A binder for the large ribosomal subunit protein uL22 faces a problem of mixed chemistry. The site considered here is largely helical, with nonpolar side chains lying among charged ones, many of them acidic. Covering the nonpolar groups releases water, which is favorable, but covering a carboxylate is costly unless the binder offers it a hydrogen bond or a positive charge.

The target sequence is: METIAKHRYARTSAQKARLVADLIRGKKVAQALEILTFTNKKAAALVKKVLESAIANAEHNDGADIDDLKVAKIFVDEGPSMKRVMPRAKGRADRILKRTSHITVVVSDR

The starting binder, a nanobody, is: DVQLQASGGGSVQAGGSLRLSCVASQNISYFIIMGWYRQVPGSQRERVALIISDRAFPAGSVEGRFTISRDNAKNSIYLQMNNLKPEDSAVYYCRAYSSGYYWGQGTQVTVSS

Structure prediction before any mutation:
């Protein structure tokens, strides 16, 4: 049994989110939450919220025992990027690229 | 080993309210997933509500009537039960999860018509 949760347009780059995703892939959900809680990165907080929703959905909808759940799949797709203007010295302005990502977490009790 | 002590049960009339408390022997900030369950004799324990970090996830049968919360400073989680119905009568248990999981002693809730 698999239960999915997704967060679209997360305000972090796919590269940053994938580094966090790699820390928890295949782990039991309680261990994954501990890793994310003590990982001091913005992307970890975003991934953690997705994982929390997946756990609650699995327990609520499918009656899954939390002790049996693990992160069966986690992947991150690139989302749209937004260009921002940042003022610079001497009247110049730079454009900076604000990236987004789509975070998908699948938990399973198999 | 963690000890969990549930309290606050009692008898109320239908439509009444109760607030259950669960106090842990350890700092509950280490238990990211905690919750409340209930059991009627002869039946399996039923999930009532989970709290994951500070996000509450009540079961559909009690959504809108029951609210789970946590207070890490008081080392406790709570279950506020409003608009109680006779079918809510059960022994209520709190649970904590980590690398294993722990159950507290139950507290009886009895709702009369």
């Amino acid at each position: 049994m698999e239960t999915i949760a997704k967060h679209r347009y997360a305000r972090t780059s796919a590269q940053k989110a994938r580094l966090v995703a790699d820390l928890i892939r295949g782990k039991k959900v309680a261990q994954a939450l501990e890793i994310l809680t003590f990982t001091n990165k913005k992307a970890a907080a975003l991934v953690k919220k997705v994982l929390e929703s997946a756990i609650a959905n699995a327990e609520h909808n499918d009656g899954a025992d939390i002790d049996d759940l693990k992160v069966a799949k986690i992947f991150v797709d690139e989302g749209p990027s937004m260009k921002r203007v940042m003022p610079r010295a001497k009247g110049r302005a730079d454009r900076i690229l604000k990236r987004t990502s789509h975070i998908t977490v699948v938990v399973s009790d198999r | 080993d963690v000890q969990l002590q549930a309290s606050g049960g009692g008898s109320v009339q239908a439509g009444g309210s109760l607030r259950l408390s669960c106090v842990a022997s350890q700092n509950i900030s280490y238990f990211i997933i905690m919750g409340w369950y209930r059991q009627v004799p002869g039946s399996q324990r039923e999930r009532v509500a989970l709290i994951i970090s500070d996000r509450a996830f009540p079961a559909g049968s009690v959504e809108g009537r029951f609210t789970i919360s946590r207070d890490n400073a008081k080392n406790s989680i709570y279950l506020q039960m409003n608009n109680l119905k006779p079918e809510d009568s059960a022994v209520y248990y709190c649970r904590a999860y980590s690398s294993g999981y722990y159950w507290g002693q139950g507290t009886q809730v009895t709702v009369s018509s």

All structures and binding outcomes here are computed, not measured. Residues are numbered sequentially along each chain, not by an antibody scheme. Each variant is built on and compared with the template, the best design so far.

At the start, the binder's Ile32 and Ile33 in CDR1 rest on target Leu33. Its CDR2 lies along the helix bearing target Glu52, Ile55 and Ala56, while framework Arg47 pairs with target Glu59. CDR3 meets target Asp65, Ile66 and Asp67.

What Y101I does, in the prediction, is leave binding about as it was. Tyr101 in CDR3 lies against target Asp67, whereas isoleucine finds no lasting partner. The binder's Arg55 also loses its hydrogen bonds to target Lys49 and Ser53. These contacts appear dispensable, and the template is unchanged.

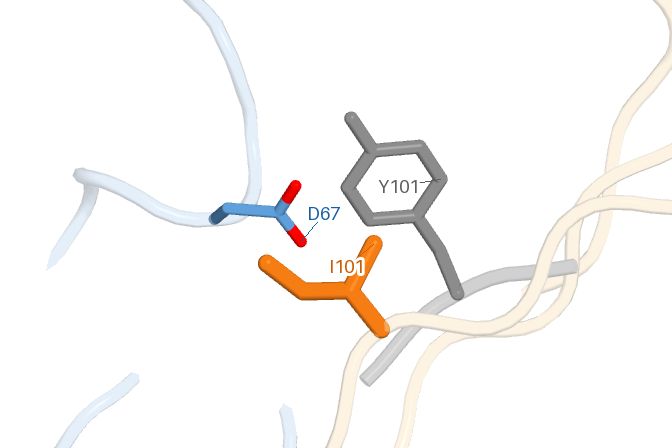
Y101I beside target Asp67, with the old side chain in gray, the new one in orange and target residues in blue. Here and below, any dashes link polar atoms that lie close in one sampled model; a bond that most other predictions lack is treated as absent in the text.

Predicted binding after I33W is essentially unchanged. Ile33 in CDR1 touches target Leu33 and Ile66; the bulkier tryptophan keeps only Ile66, and the binder shifts. Its Ile32 reaches target Phe38, but its Ile52 leaves target Ile55, and hydrogen bonds are both made and broken. Gains seem to offset losses, and Ile33 stays.

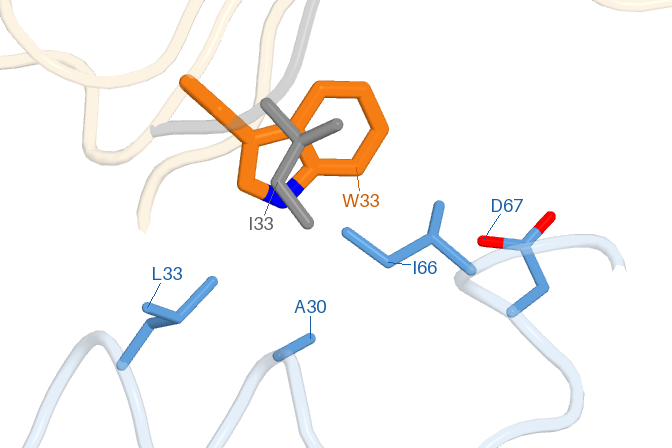
I33W with target Ala30, Leu33, Ile66 and Asp67.

A59N and Y97H together are expected to leave affinity intact. In CDR2, Asn59 only grazes target His60, where alanine had no regular contact. In CDR3, Tyr97 rests against target Ile66 and Asp67; histidine, also a flat ring, keeps the Ile66 contact and hydrogen-bonds to Asp67. It seems a passable substitute, but neither edit is kept.

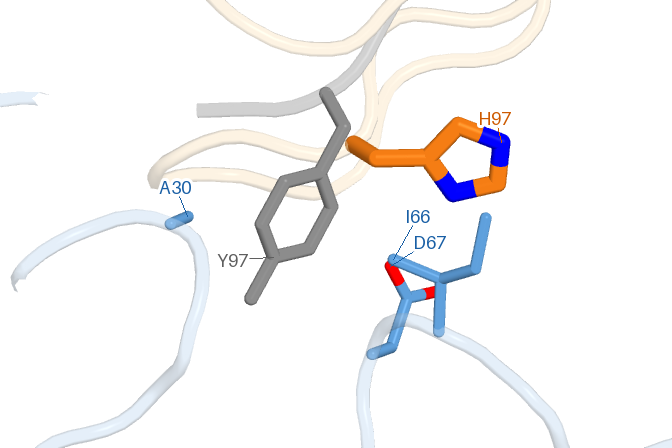
Y97H with target Ala30, Ile66 and Asp67.

The variant with F57K and Y97E underperforms the template in predicted binding. Phe57 in CDR2 covers target Ala56, and Tyr97 covers target Ile66 and Asp67. With both rings replaced by charged groups, the binder cannot be placed reliably. A glutamate near Asp67 could be repelled, but the two edits cannot be judged separately.

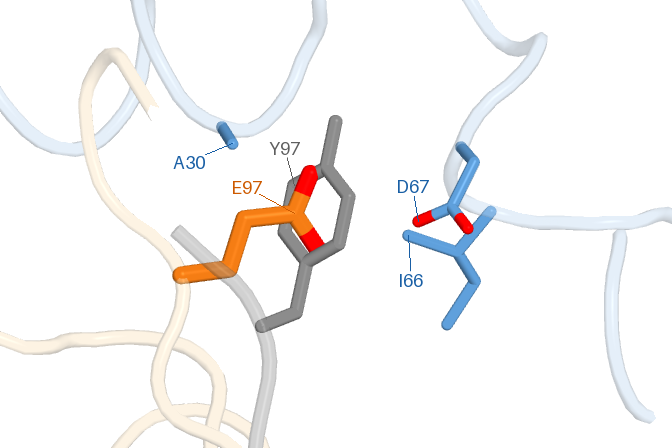
Y97E with target Ala30, Ile66 and Asp67.

What S53A does is reduce predicted binding. The hydroxyl of Ser53 in CDR2 hydrogen-bonds to target Lys48 and Glu52. Alanine lacks that group, and the model no longer settles on a clear complex, suggesting that this small polar side chain helps to position the loop.

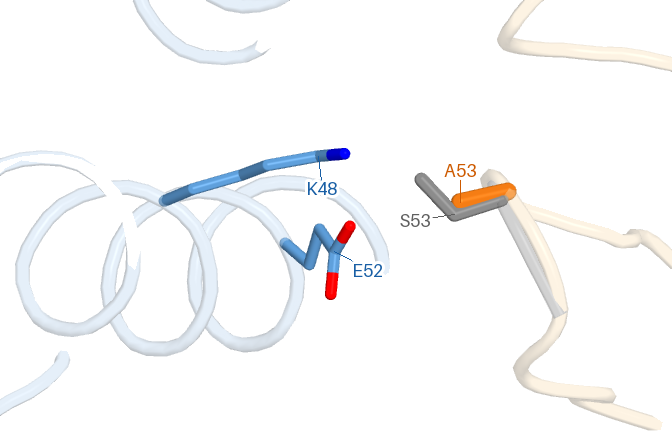
S53A with target Lys48 and Glu52.

Predicted binding after I32P and S99G is improved. Ile32 touches target Leu33 and Glu34, while proline retains only Leu33. Position 99 in CDR3 has no consistent contact as serine or glycine, and the binder's Tyr101 leaves target Asp67. The contacts do not explain the gain. Proline restricts a backbone and glycine frees it, so loop shape may be responsible, though neither edit can be credited alone. Both enter the template.

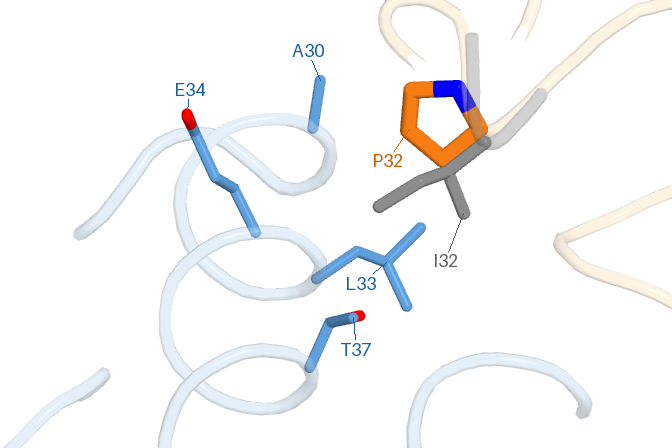
I32P with target Ala30, Leu33, Glu34 and Thr37.

Y97R is expected to lower affinity sharply. In this template Tyr97 sits on target Ile66, and with arginine the placement of the binder becomes uncertain. A positive charge might seem suited to nearby target Asp65 and Asp67, but a long, flexible cation is evidently a poor replacement for the ring.

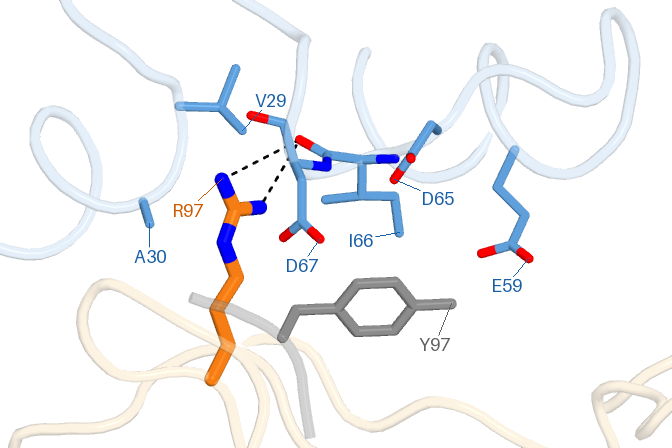
Y97R with target Val29, Ala30, Glu59, Asp65, Ile66 and Asp67.

The S53G variant falls below the template in predicted binding. Glycine, like alanine, cannot supply the side-chain hydrogen bonds to target Lys48 and Glu52, and again no dependable complex emerges. The shared result points to the missing hydroxyl.

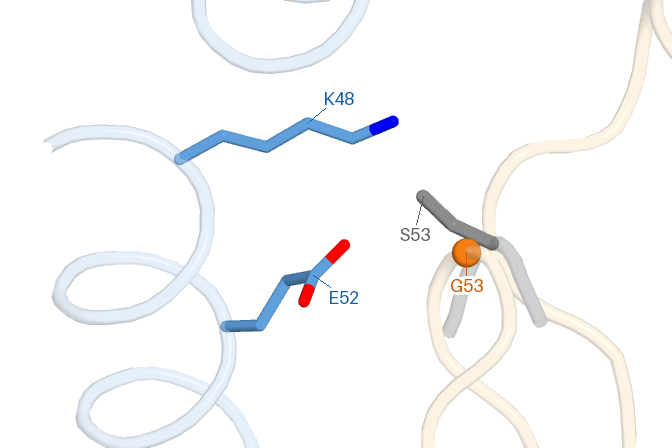
S53G with target Lys48 and Glu52.

What P32Y does is leave modelled binding much as it was. Proline touches target Leu33, and tyrosine extends the contact to Glu34 and Thr37. There is room for a large ring here, but covering more surface brings no clear advantage, so Pro32 stays.

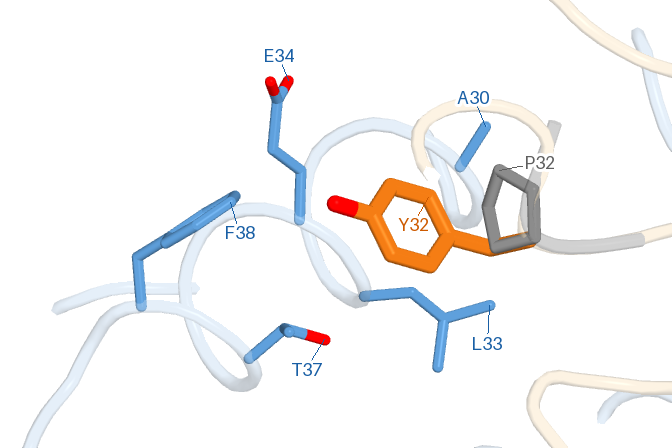
P32Y with target Ala30, Leu33, Glu34, Thr37 and Phe38.

Predicted binding after I52R is reduced. The binder's Ile52 in CDR2 fits against target Glu52, Ile55 and Ala56, and the arginine variant has no well-defined position on the target. Despite the neighboring glutamate, this spot probably calls for a compact nonpolar group.

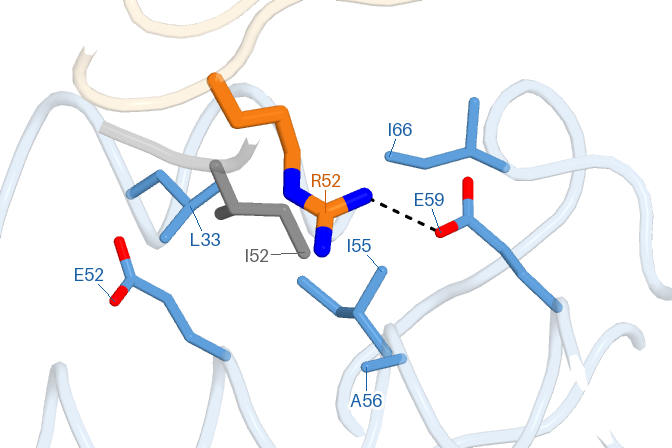
I52R with target Leu33, Glu52, Ile55, Ala56, Glu59 and Ile66.

R95H is expected to lower affinity. Arg95 in CDR3 forms salt bridges with target Asp65 and Asp67, whereas histidine, shorter and mostly neutral, only brushes Asp67. The binder moves, bringing its Tyr30 onto target Phe38 but pulling its Ile33 away from target Leu33, Ile55 and Ile66. Losing both charge pairing and nonpolar contact plausibly accounts for the decline.

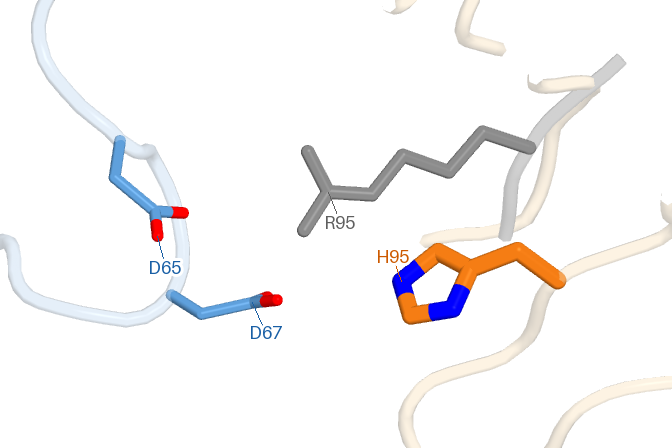
R95H with target Asp65 and Asp67.

The M34L variant outperforms the template in predicted binding. Neither methionine nor leucine at this CDR1 position makes lasting contact with the target, so the effect is presumably indirect, through the binder's own packing. The binder reseats: its Tyr30 meets target Phe38, its Tyr97 meets target Ala30, and its Gly99 backbone hydrogen-bonds to target Glu34. Some contacts with target Ile55 and Glu59 are given up. Leu34 joins the template.

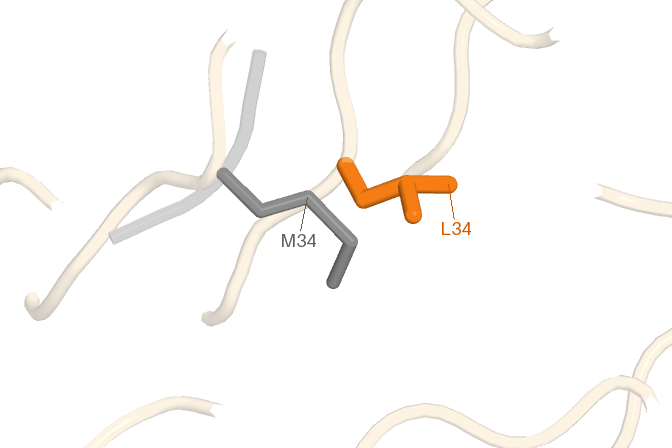
M34L, with no target residue near enough to be drawn.

What Y97N does is reduce predicted binding greatly. Tyr97 now spreads across target Ala30, Gln31 and Glu34. Asparagine trades that surface for a hydrogen bond to target Asp67, while the bonds from binder Gly99 to target Glu34 and from binder Tyr101 to Asp67 disappear. A small amide apparently cannot do the work of the ring.

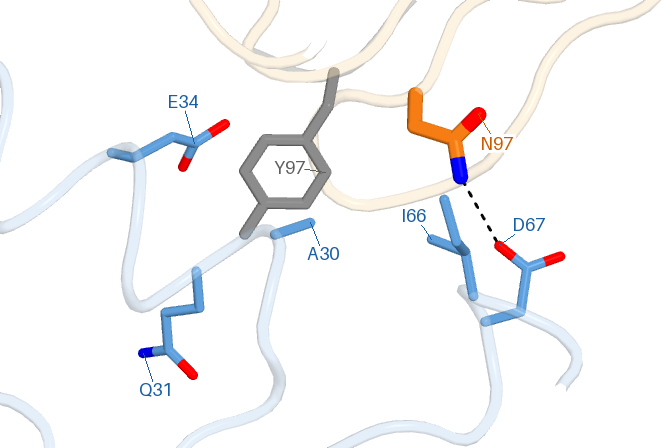
Y97N with target Ala30, Gln31, Glu34, Ile66 and Asp67.

Predicted binding after P32A is weaker. Alanine keeps proline's contact with target Leu33 and adds Glu34, so the list of partners offers no explanation. Perhaps this position benefits from either the rigidity of proline or the bulk of tyrosine, and alanine provides neither.

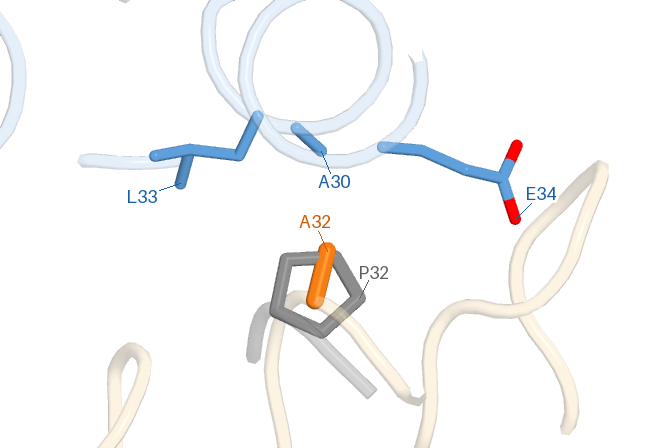
P32A with target Ala30, Leu33 and Glu34.

F57D and G99P together are expected to lower affinity severely. Phe57 lies on target Ala56 and Glu59; aspartate hydrogen-bonds to target His60 but sets its negative charge beside Glu59. Proline has no backbone NH, and Pro99 merely skims target Glu34, to which glycine was hydrogen-bonded. The binder shifts, and either edit could be responsible for the loss.

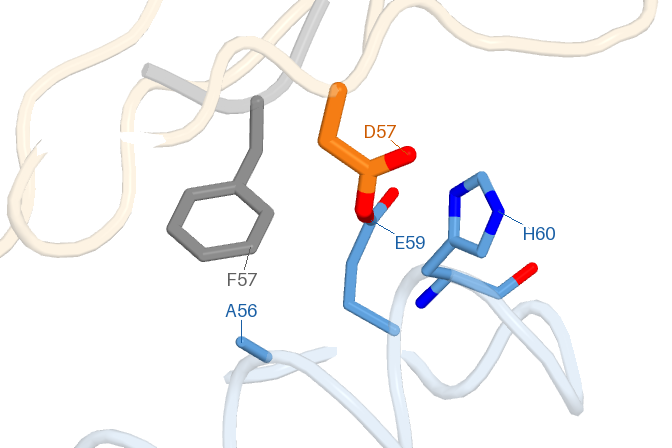
F57D with target Ala56, Glu59 and His60.

The variant with S98R and G99D falls far short of the template in predicted binding. In CDR3, Ser98 makes slight contact with target Glu34 and Gly99 hydrogen-bonds to it, but neither replacement engages the target. The binder moves, taking its Tyr30 off target Phe38 and its Ile33 off target Ala30. Repulsion between Asp99 and Glu34 is a possible cause, though this pair alone cannot establish it.

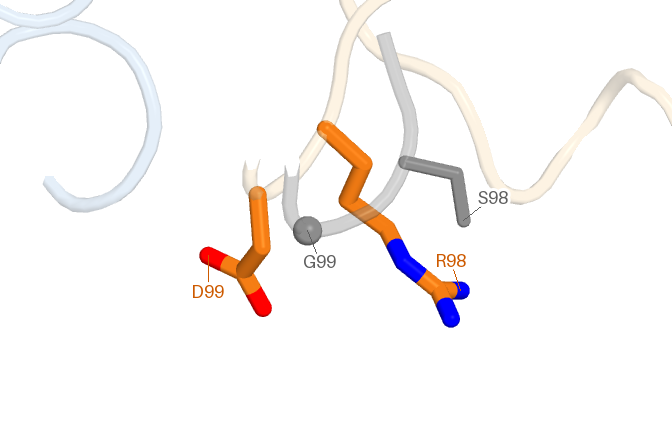
S98R and G99D, with the old binder laid onto the new pose and no target residue near enough to be drawn.

What Y97L does is cut predicted binding steeply. Leucine touches target Ala30 and Ile66 but gives up tyrosine's contacts with Gln31 and Glu34, and the binder's Tyr101 loses its hydrogen bond to target Asp67. Nonpolar character alone seems insufficient. Of the replacements tried here, only histidine, in an earlier paired edit, holds up, which suggests a need for a flat ring with a polar edge.

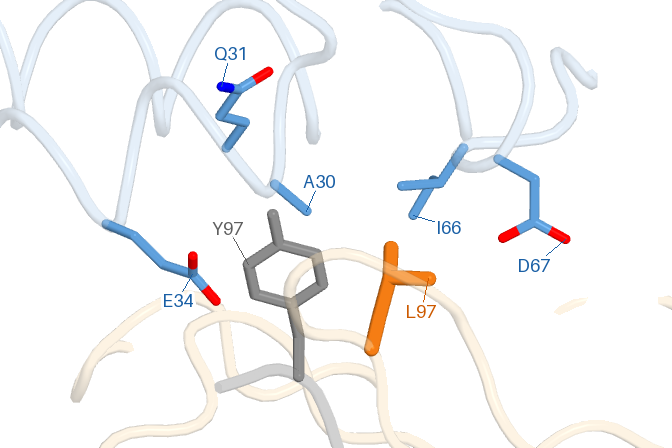
Y97L with target Ala30, Gln31, Glu34, Ile66 and Asp67.

Predicted binding after S98A is much reduced. Serine and alanine both make only glancing contact with target Glu34, so the contacts do not account for so large a change. A hydrogen-bond donor may be valuable beside this carboxylate.

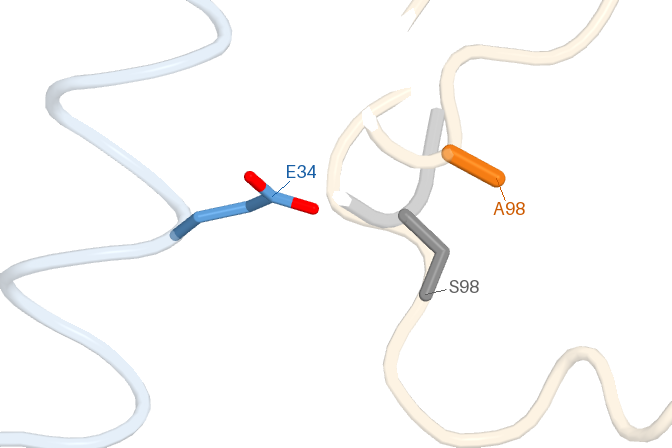
S98A with target Glu34.

S98R on its own is expected to raise affinity. Where serine hardly reaches target Glu34, arginine forms a salt bridge with it and also lies against target Phe38. Its charged tip and long hydrocarbon stem suit an acid with an aromatic neighbor. The edit is kept, and the comparison implicates G99D in the earlier loss with this same arginine.

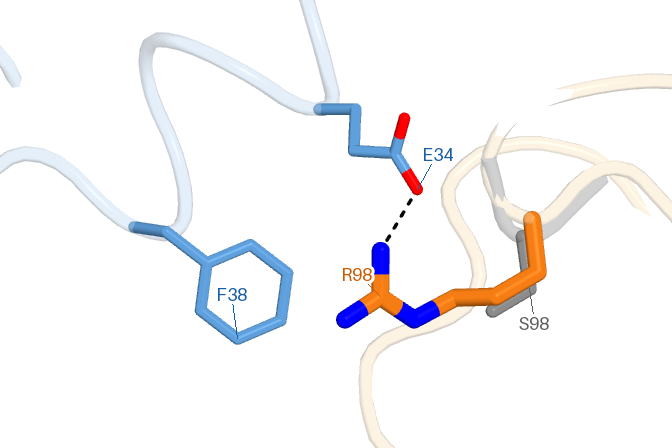
S98R with target Glu34 and Phe38.

The best design overall carries I32P, M34L, S98R and S99G. Its interface is modelled with confidence, and its predicted binding is far better than that of the starting nanobody.

Its sequence is: DVQLQASGGGSVQAGGSLRLSCVASQNISYFPILGWYRQVPGSQRERVALIISDRAFPAGSVEGRFTISRDNAKNSIYLQMNNLKPEDSAVYYCRAYRGGYYWGQGTQVTVSS

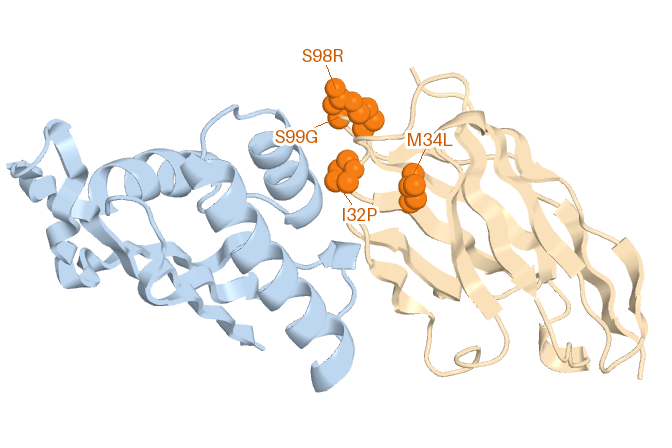
The whole final complex, with the target in pale blue, the binder in pale orange and side chains that differ from the start as orange spheres.

The predictions favor a binder that covers this target's nonpolar patches while giving its acids suitable partners. In the binder's CDR3, that means Arg95 for target Asp67, Arg98 for target Glu34 and Phe38, and an aromatic ring, preferably tyrosine, at 97 over target Ala30, Gln31 and Glu34. Glycine at 99 offers its backbone to Glu34. In CDR2, they favor nonpolar Ile52 against target Ile55 and Ile66, and the hydroxyl of Ser53 beside target Glu52. Phe57 and framework Arg47 meet target Glu59, although neither is tested alone. In CDR1, Tyr30 and Ile33 add nonpolar contact, proline or tyrosine serves at 32, and Leu34 appears to help from behind the interface.

The predictions disfavor removing the polar group at binder positions 53 or 98, shrinking 32 to alanine, replacing Arg95 with histidine, and placing an acid near the target's acids, most clearly at 99. Nor do they reward positive charge everywhere: arginine helps at 98, where it reaches a carboxylate, but is unfavorable at 52 and 97, where it displaces a side chain that fits closely against the target.